# A nanobody against a Rhodococcus AMIN-like domain

An arginine, with its long stem and positively charged tip, stands beside a tryptophan on one strand of the target, an AMIN-like domain-containing protein from Rhodococcus.

Target sequence: MTDIRIGRHEGFDRVVYELGGTGTPGWRVEYVDEAVQDGSGRSIPMSGNGILQVLIDGSAYPFDSGVEGYAGPNPLPGEPGGVVTEVNGALVFEGVTQSFIGVTRPDLPFTVSSLSGPTRVVVDIAR

Starting nanobody (VHH): QVQLQESGGGLVQPGGSLRLSCAASGTIDDNVSLGWYRQAPGKERELVASINGEGIAEYAESVEGRFTISRDNVKNTLYLQMNSLKPEDTAMYYCRDFLWRSWGQGTQVTVSS

The predicted pose of the binder on its target:
């Protein structure tokens, strides 16, 4: 994972996970009650009133555990006035990258897509 | 969503071979990595082998050269060919879809003279 970006757009906030490859990633994105870090089992404090867990497969070597997958700011703060409060983590555990997106309200609708050139996973959260 | 069931375990002598199978009840995403884990009595589960959506396999050092992972996306089946088995390979073996992270019942492999 080479970059994580947060953008405020008309009607939604966008989180982009840039993977820096050409493959098509597997992903799983869902709301969770608690941001539990893989491996350690620690609960990560998140701002806002909802938490999206983002899992990305194909971004890391599967025998690495507890390795940081992203060297930029952590947590990454959301745009003022947006629905994304922060992005926390890009921790690799057993070949899967784990990240958490804080949101201002529980159960905000979201969509997930992937892009090429470079490979990206895009999470759009409705406002 | 996808249910995984392991089979093919058994009792085998040192130096012997077994082939484990993992059948899925639904379609496995072609882009998702699959893997075999094992758990010996009193030990943590450990990743033994994985195969990504492109068919690239990775192995634990303890089994490299002896075990071969493969996948058949048409049959939705994951395999582990285990050769030159040693007593330290004795464990319950589990297959796993890396994104869904659920565990099946496992299949017992026992290597004993």
């Amino acid at each position: 994972m080479t970059d994580i970006r947060i953008g405020r757009h008309e009607g939604f906030d966008r989180v982009v996970y840039e993977l820096g490859g050409t493959g098509t990633p597997g992903w799983r994105v869902e709301y969770v009650d608690e941001a539990v870090q893989d491996g350690s089992g620690r609960s990560i404090p998140m701002s806002g009133n909802g938490i999206l867990q983002v899992l990305i497969d194909g971004s890391a070597y599967p025998f690495d555990s507890g390795v940081e997958g992203y060297a930029g700011p952590n947590p990454l703060p959301g745009e003022p006035g947006g629905v994304v409060t922060e992005v926390n983590g890009a921790l690799v555990f057993e070949g899967v990258t784990q990240s958490f997106i804080g949101v201002t309200r529980p159960d905000l609708p979201f969509t997930v897509s992937s892009l090429s050139g470079p490979t990206r996973v895009v999470v759009d959260i409705a406002r | 969503q996808v249910q995984l069931q392991e089979s093919g375990g058994g009792l085998v002598q040192p130096g012997g071979s077994l082939r484990l199978s993992c059948a899925a009840s639904g379609t496995i995403d072609d882009n998702v990595s699959l893997g075999w884990y094992r758990q010996a009595p009193g030990k943590e589960r450990e990743l033994v082998a994985s195969i990504n959506g492109e068919g690239i396999a990775e192995y634990a050092e303890s089994v490299e050269g002896r075990f071969t992972i493969s996948r058949d996306n048409v049959k939705n089946t994951l395999y582990l060919q285990m050769n030159s088995l040693k007593p330290e390979d004795t464990a319950m073996y589990y297959c796993r879809d890396f994104l869904w992270r659920s565990w099946g019942q496992g299949t017992q492999v026992t290597v004993s003279s």

That arginine is R28 of the target; both chains are numbered sequentially, without an antibody scheme. All structures and outcomes here were computed, and none was measured. Each variant was made from the best design so far, called the parent, and compared with it.

## The three binding loops

The starting nanobody could not be placed reliably on the target. For L99T, in CDR3, the computed result was weaker binding. Leucine gave way to a shorter, more polar side chain, but neither design offered trustworthy contacts to explain the difference.

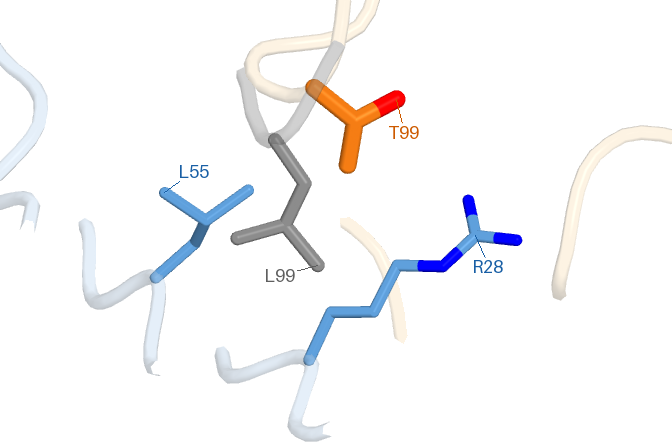
L99T near target R28 and L55, with the old binder laid onto the new pose, the old side chain gray, the new one orange and target residues blue. Each close-up shows one of several predicted models, with close polar atoms joined by dashes; the text follows the consensus of the predictions, so the two can differ.

Under S33H, in CDR1, predicted affinity went down. A small hydroxyl side chain became a bulkier ring, and the binding mode remained uncertain.

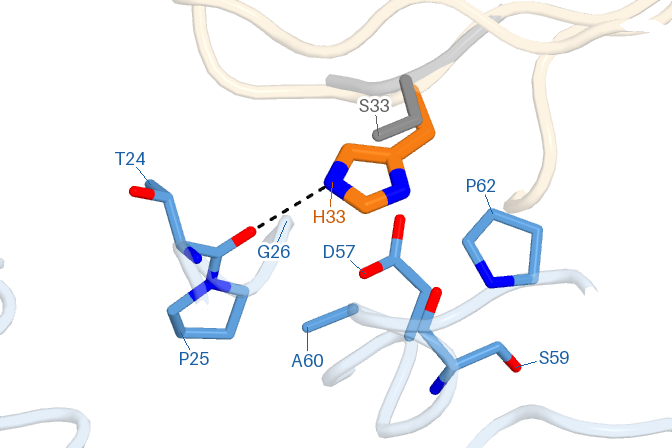
S33H near target G26, D57 and S59, with the old binder laid onto the new pose.

F98T, in CDR3, was predicted to be worse than the parent. It exchanged an aromatic ring for a small polar group, again without a dependable model of the complex.

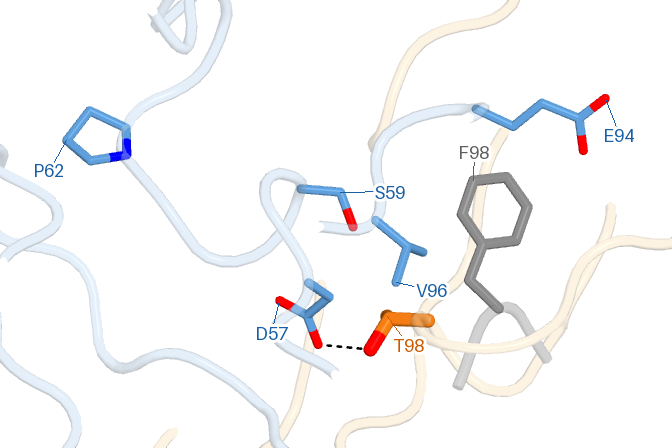
F98T near target D57, P62 and V96.

E54H, in CDR2, was expected to weaken binding. It removed a negative charge, but no partner for either side chain could be assigned.

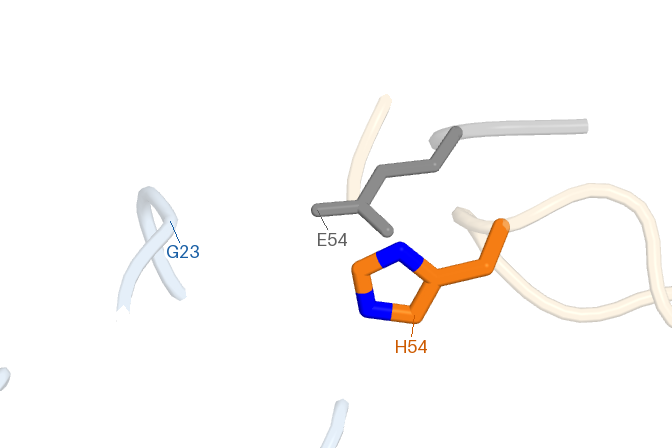
E54H near target G23.

Weaker binding was computed for R101D. Reversing this CDR3 charge from positive to negative left the nanobody's placement unresolved.

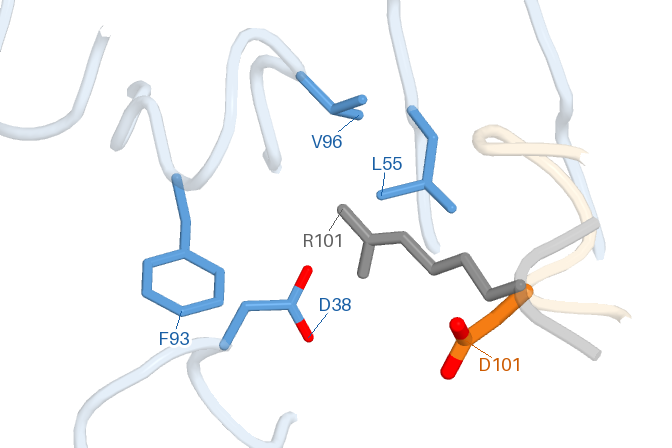
R101D near target D38, L55 and V96.

With L99H, modelled affinity fell. A polar ring took the place of the aliphatic leucine, and no credible contacts emerged to account for the loss.

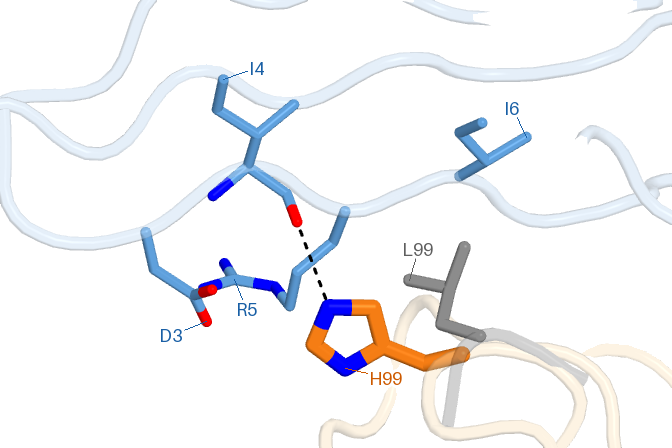
L99H near target D3, I4, R5 and I6, with the old binder laid onto the new pose.

Against the parent, L99Y also came out worse in the prediction, and its docking was equally uncertain. Leucine had thus outperformed both smaller and larger residues bearing polar groups, and the starting sequence remained the parent.

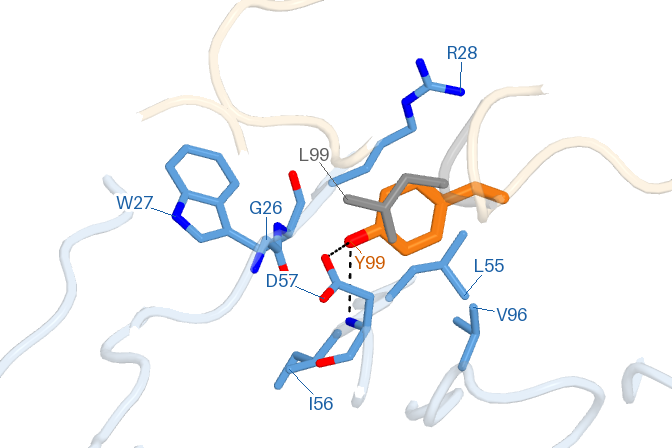
L99Y near target W27, R28, L55 and V96.

## CDR3 and the target's strands

W100Q was expected to strengthen binding, and it was carried forward. The complex now took on a definable arrangement, in which the binder's Q100 only grazed target R28. So faint a contact hardly explained the gain; the bulky tryptophan may have hindered the loop from settling against the strands.

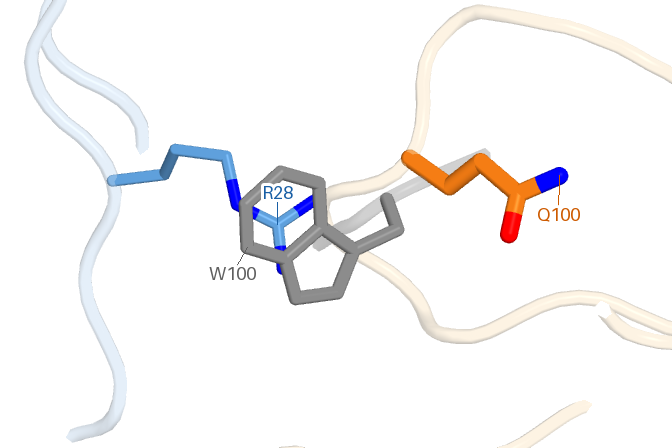
W100Q near target R28.

For R101G, computed binding was far weaker than that of the new parent. The binder's R101 had formed a salt bridge with target D38 and rested against target L55, whereas the glycine variant could not be docked with confidence. Arginine probably suited this spot by offering both a positive tip and a hydrocarbon stem, a combination that glycine and the earlier aspartate lacked.

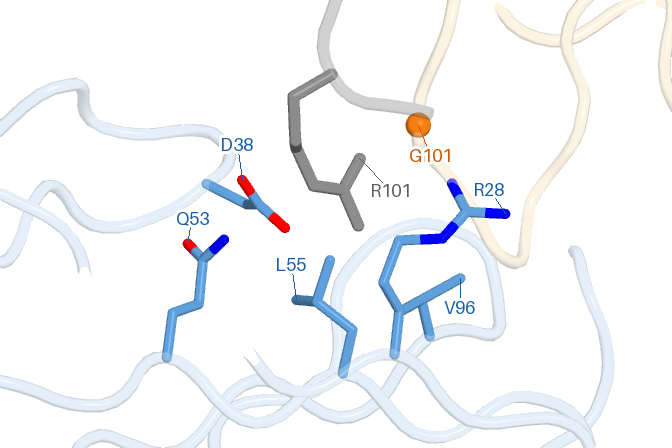
R101G laid onto the parent's pose, near target R28, D38 and L55.

F98V was predicted to improve on the parent and was kept alongside W100Q. Phenylalanine had lain against target D57, P62 and V96; valine retained D57 and V96 but no longer reached P62. A compact hydrophobic group may have fitted more comfortably. The similarly shaped threonine had fared worse, but it was polar and had been tried with W100 still present.

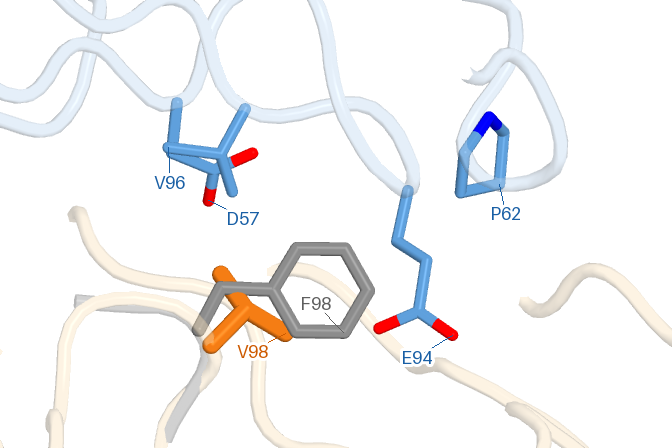
F98V near target D57, P62, E94 and V96.

## Around target D57, W27 and R28

Under S33H, now on the F98V/W100Q parent, predicted affinity dropped sharply. The binder's S33 had hydrogen-bonded to target D57 through both backbone and side chain, and histidine left no reliable binding mode. Serine's small hydroxyl plausibly let the carboxylate approach the main chain, where a ring would crowd it. Histidine had now been disfavored in both backgrounds.

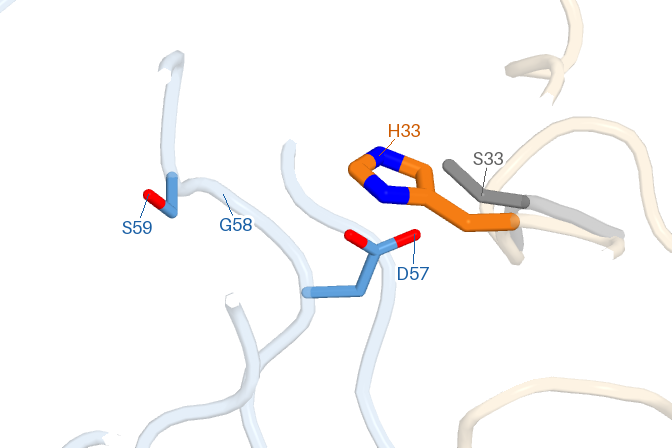
S33H laid onto the parent's pose, near target D57, G58 and S59.

V32T, in CDR1, was expected to weaken binding greatly. Valine had only brushed target G26, W27 and D57, yet with threonine the placement of the whole nanobody became uncertain. Those light contacts did not explain so large an effect from exchanging a methyl for a hydroxyl.

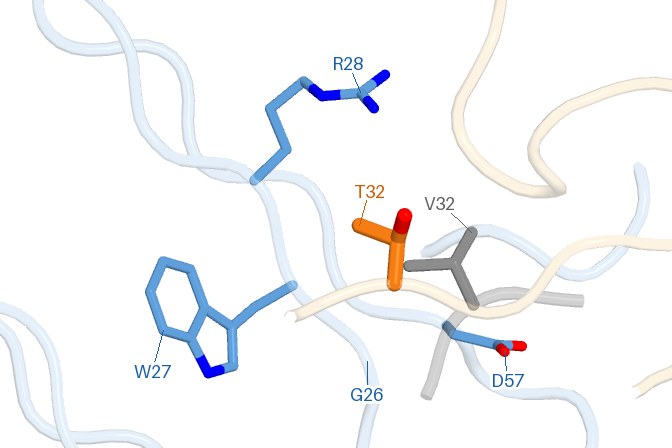
V32T near target G26, W27, R28 and D57.

The calculation for D97W, in CDR3, gave weaker binding. The binder's D97 had made a salt bridge with target R28, while tryptophan found no lasting partner. Elsewhere, binder E58 gained a hydrogen bond and packing with target Y61, and binder L99 came against target G26, but these did not compensate. The lost charge pair, the added bulk or both may have been responsible.

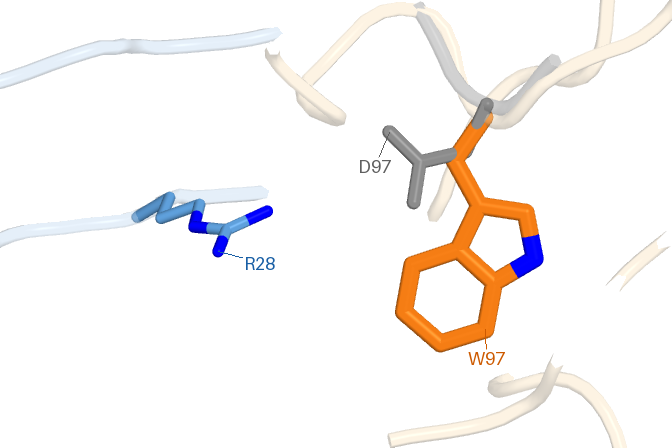
D97W near target R28.

With V32R, modelled affinity went up, and V32R/F98V/W100Q became the parent. Where valine had merely skimmed the surface, arginine hydrogen-bonded to the backbone of target W27. Its reach probably mattered, since the short polar threonine had brought no benefit.

The surrounding interface shifted too. Binder N31 traded a main-chain hydrogen bond with target G26 for a bond to the backbone of target P25, and binder E58 gained a hydrogen bond and packing with target Y61. Target R28 lost its salt bridge with binder D97 and its hydrogen bond with the backbone of binder L99. The gain may therefore have reflected the whole rearrangement, in which that salt bridge appeared dispensable.

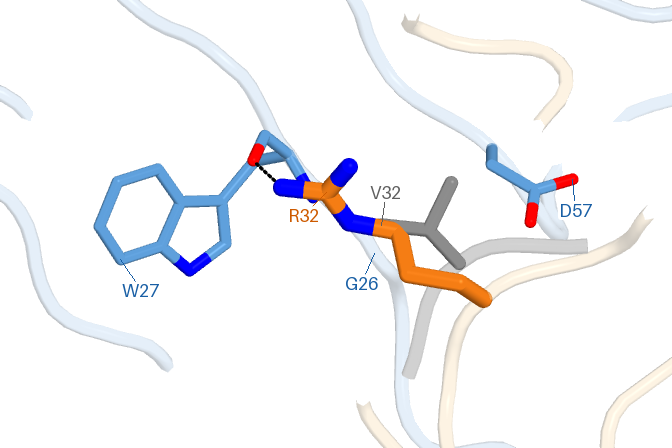
V32R near target G26, W27 and D57.

## The target's aromatic loop

E58F, in CDR2, was predicted to be far worse than the parent. The binder's glutamate had hydrogen-bonded to target Y61 and lain along Y61, P62 and F63 of that loop; with phenylalanine, no convincing complex remained. Although an aromatic patch might seem to invite another ring, phenylalanine could not preserve the hydrogen bond and may have been too bulky and rigid for the space.

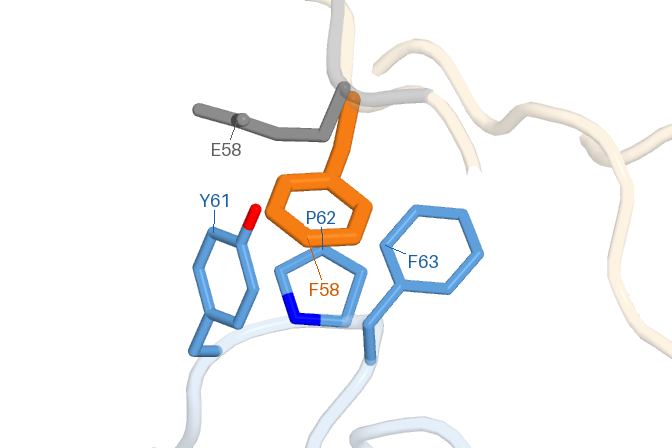
E58F laid onto the parent's pose, near target Y61, P62 and F63.

## The strand face around target L55

L99K was expected to weaken binding severely. The binder's leucine had nestled among target G26, W27, R28, L55, D57 and V96, whereas the lysine variant had no dependable placement. Lysine would probably have buried a charge among nonpolar groups and near the positive R28, a cost that nearby D57 apparently did not offset. Together with the threonine, histidine and tyrosine variants, this suggested a preference for a medium-sized aliphatic side chain.

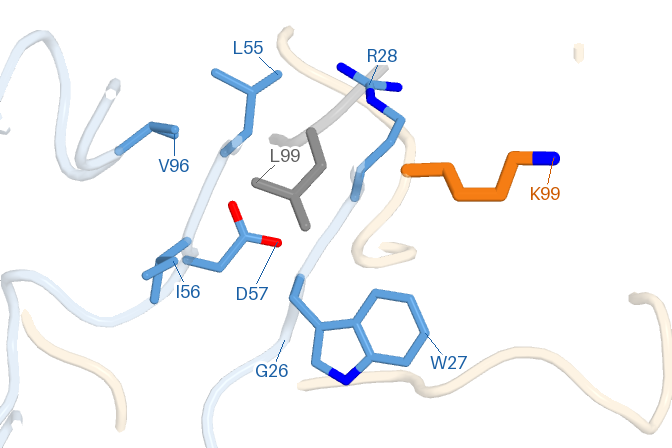
L99K near target G26, W27, R28, L55, D57 and V96.

## The interface as a whole

The best design was V32R/F98V/W100Q. It was predicted to be far better than the starting nanobody, although its interface was modelled with only moderate confidence.

Final sequence: QVQLQESGGGLVQPGGSLRLSCAASGTIDDNRSLGWYRQAPGKERELVASINGEGIAEYAESVEGRFTISRDNVKNTLYLQMNSLKPEDTAMYYCRDVLQRSWGQGTQVTVSS

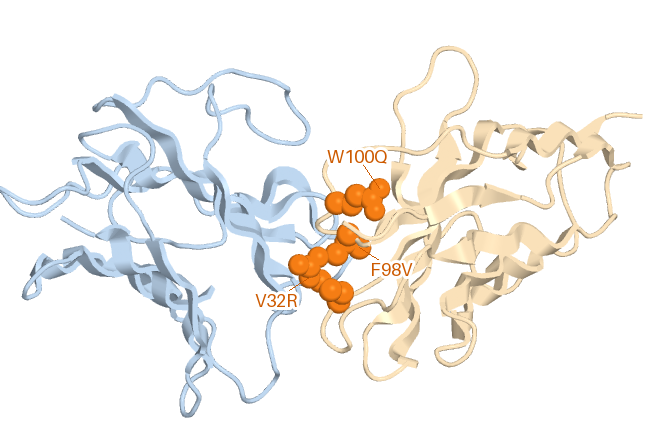
The final complex, with the target pale blue, the binder pale orange and the side chains of V32R/F98V/W100Q as orange spheres.

On the target's strands, the predictions favored modestly sized aliphatic residues from CDR3: leucine at binder position 99, across the patch around target L55, and valine at 98, against target D57 and V96. Beside them, they favored arginine at 101 to pair with target D38, and glutamine over tryptophan at 100.

From CDR1, the preferred features were hydrogen bonds: a small serine at 33 for target D57 and a long arginine at 32 for the backbone of target W27. The target's aromatic loop was better served by glutamate than by phenylalanine at binder position 58. Binder L47, S50 and A60 also lay against that loop, and binder N31 met target T24 and P25, but none of these was varied.

The predictions argued against rings at binder positions 33, 58, 97 and 100, histidine at 54, threonine at 32, polar or charged residues at 99, and loss of the arginine at 101. Overall, they favored a compact hydrophobic center bordered by polar side chains of a length to meet their partners.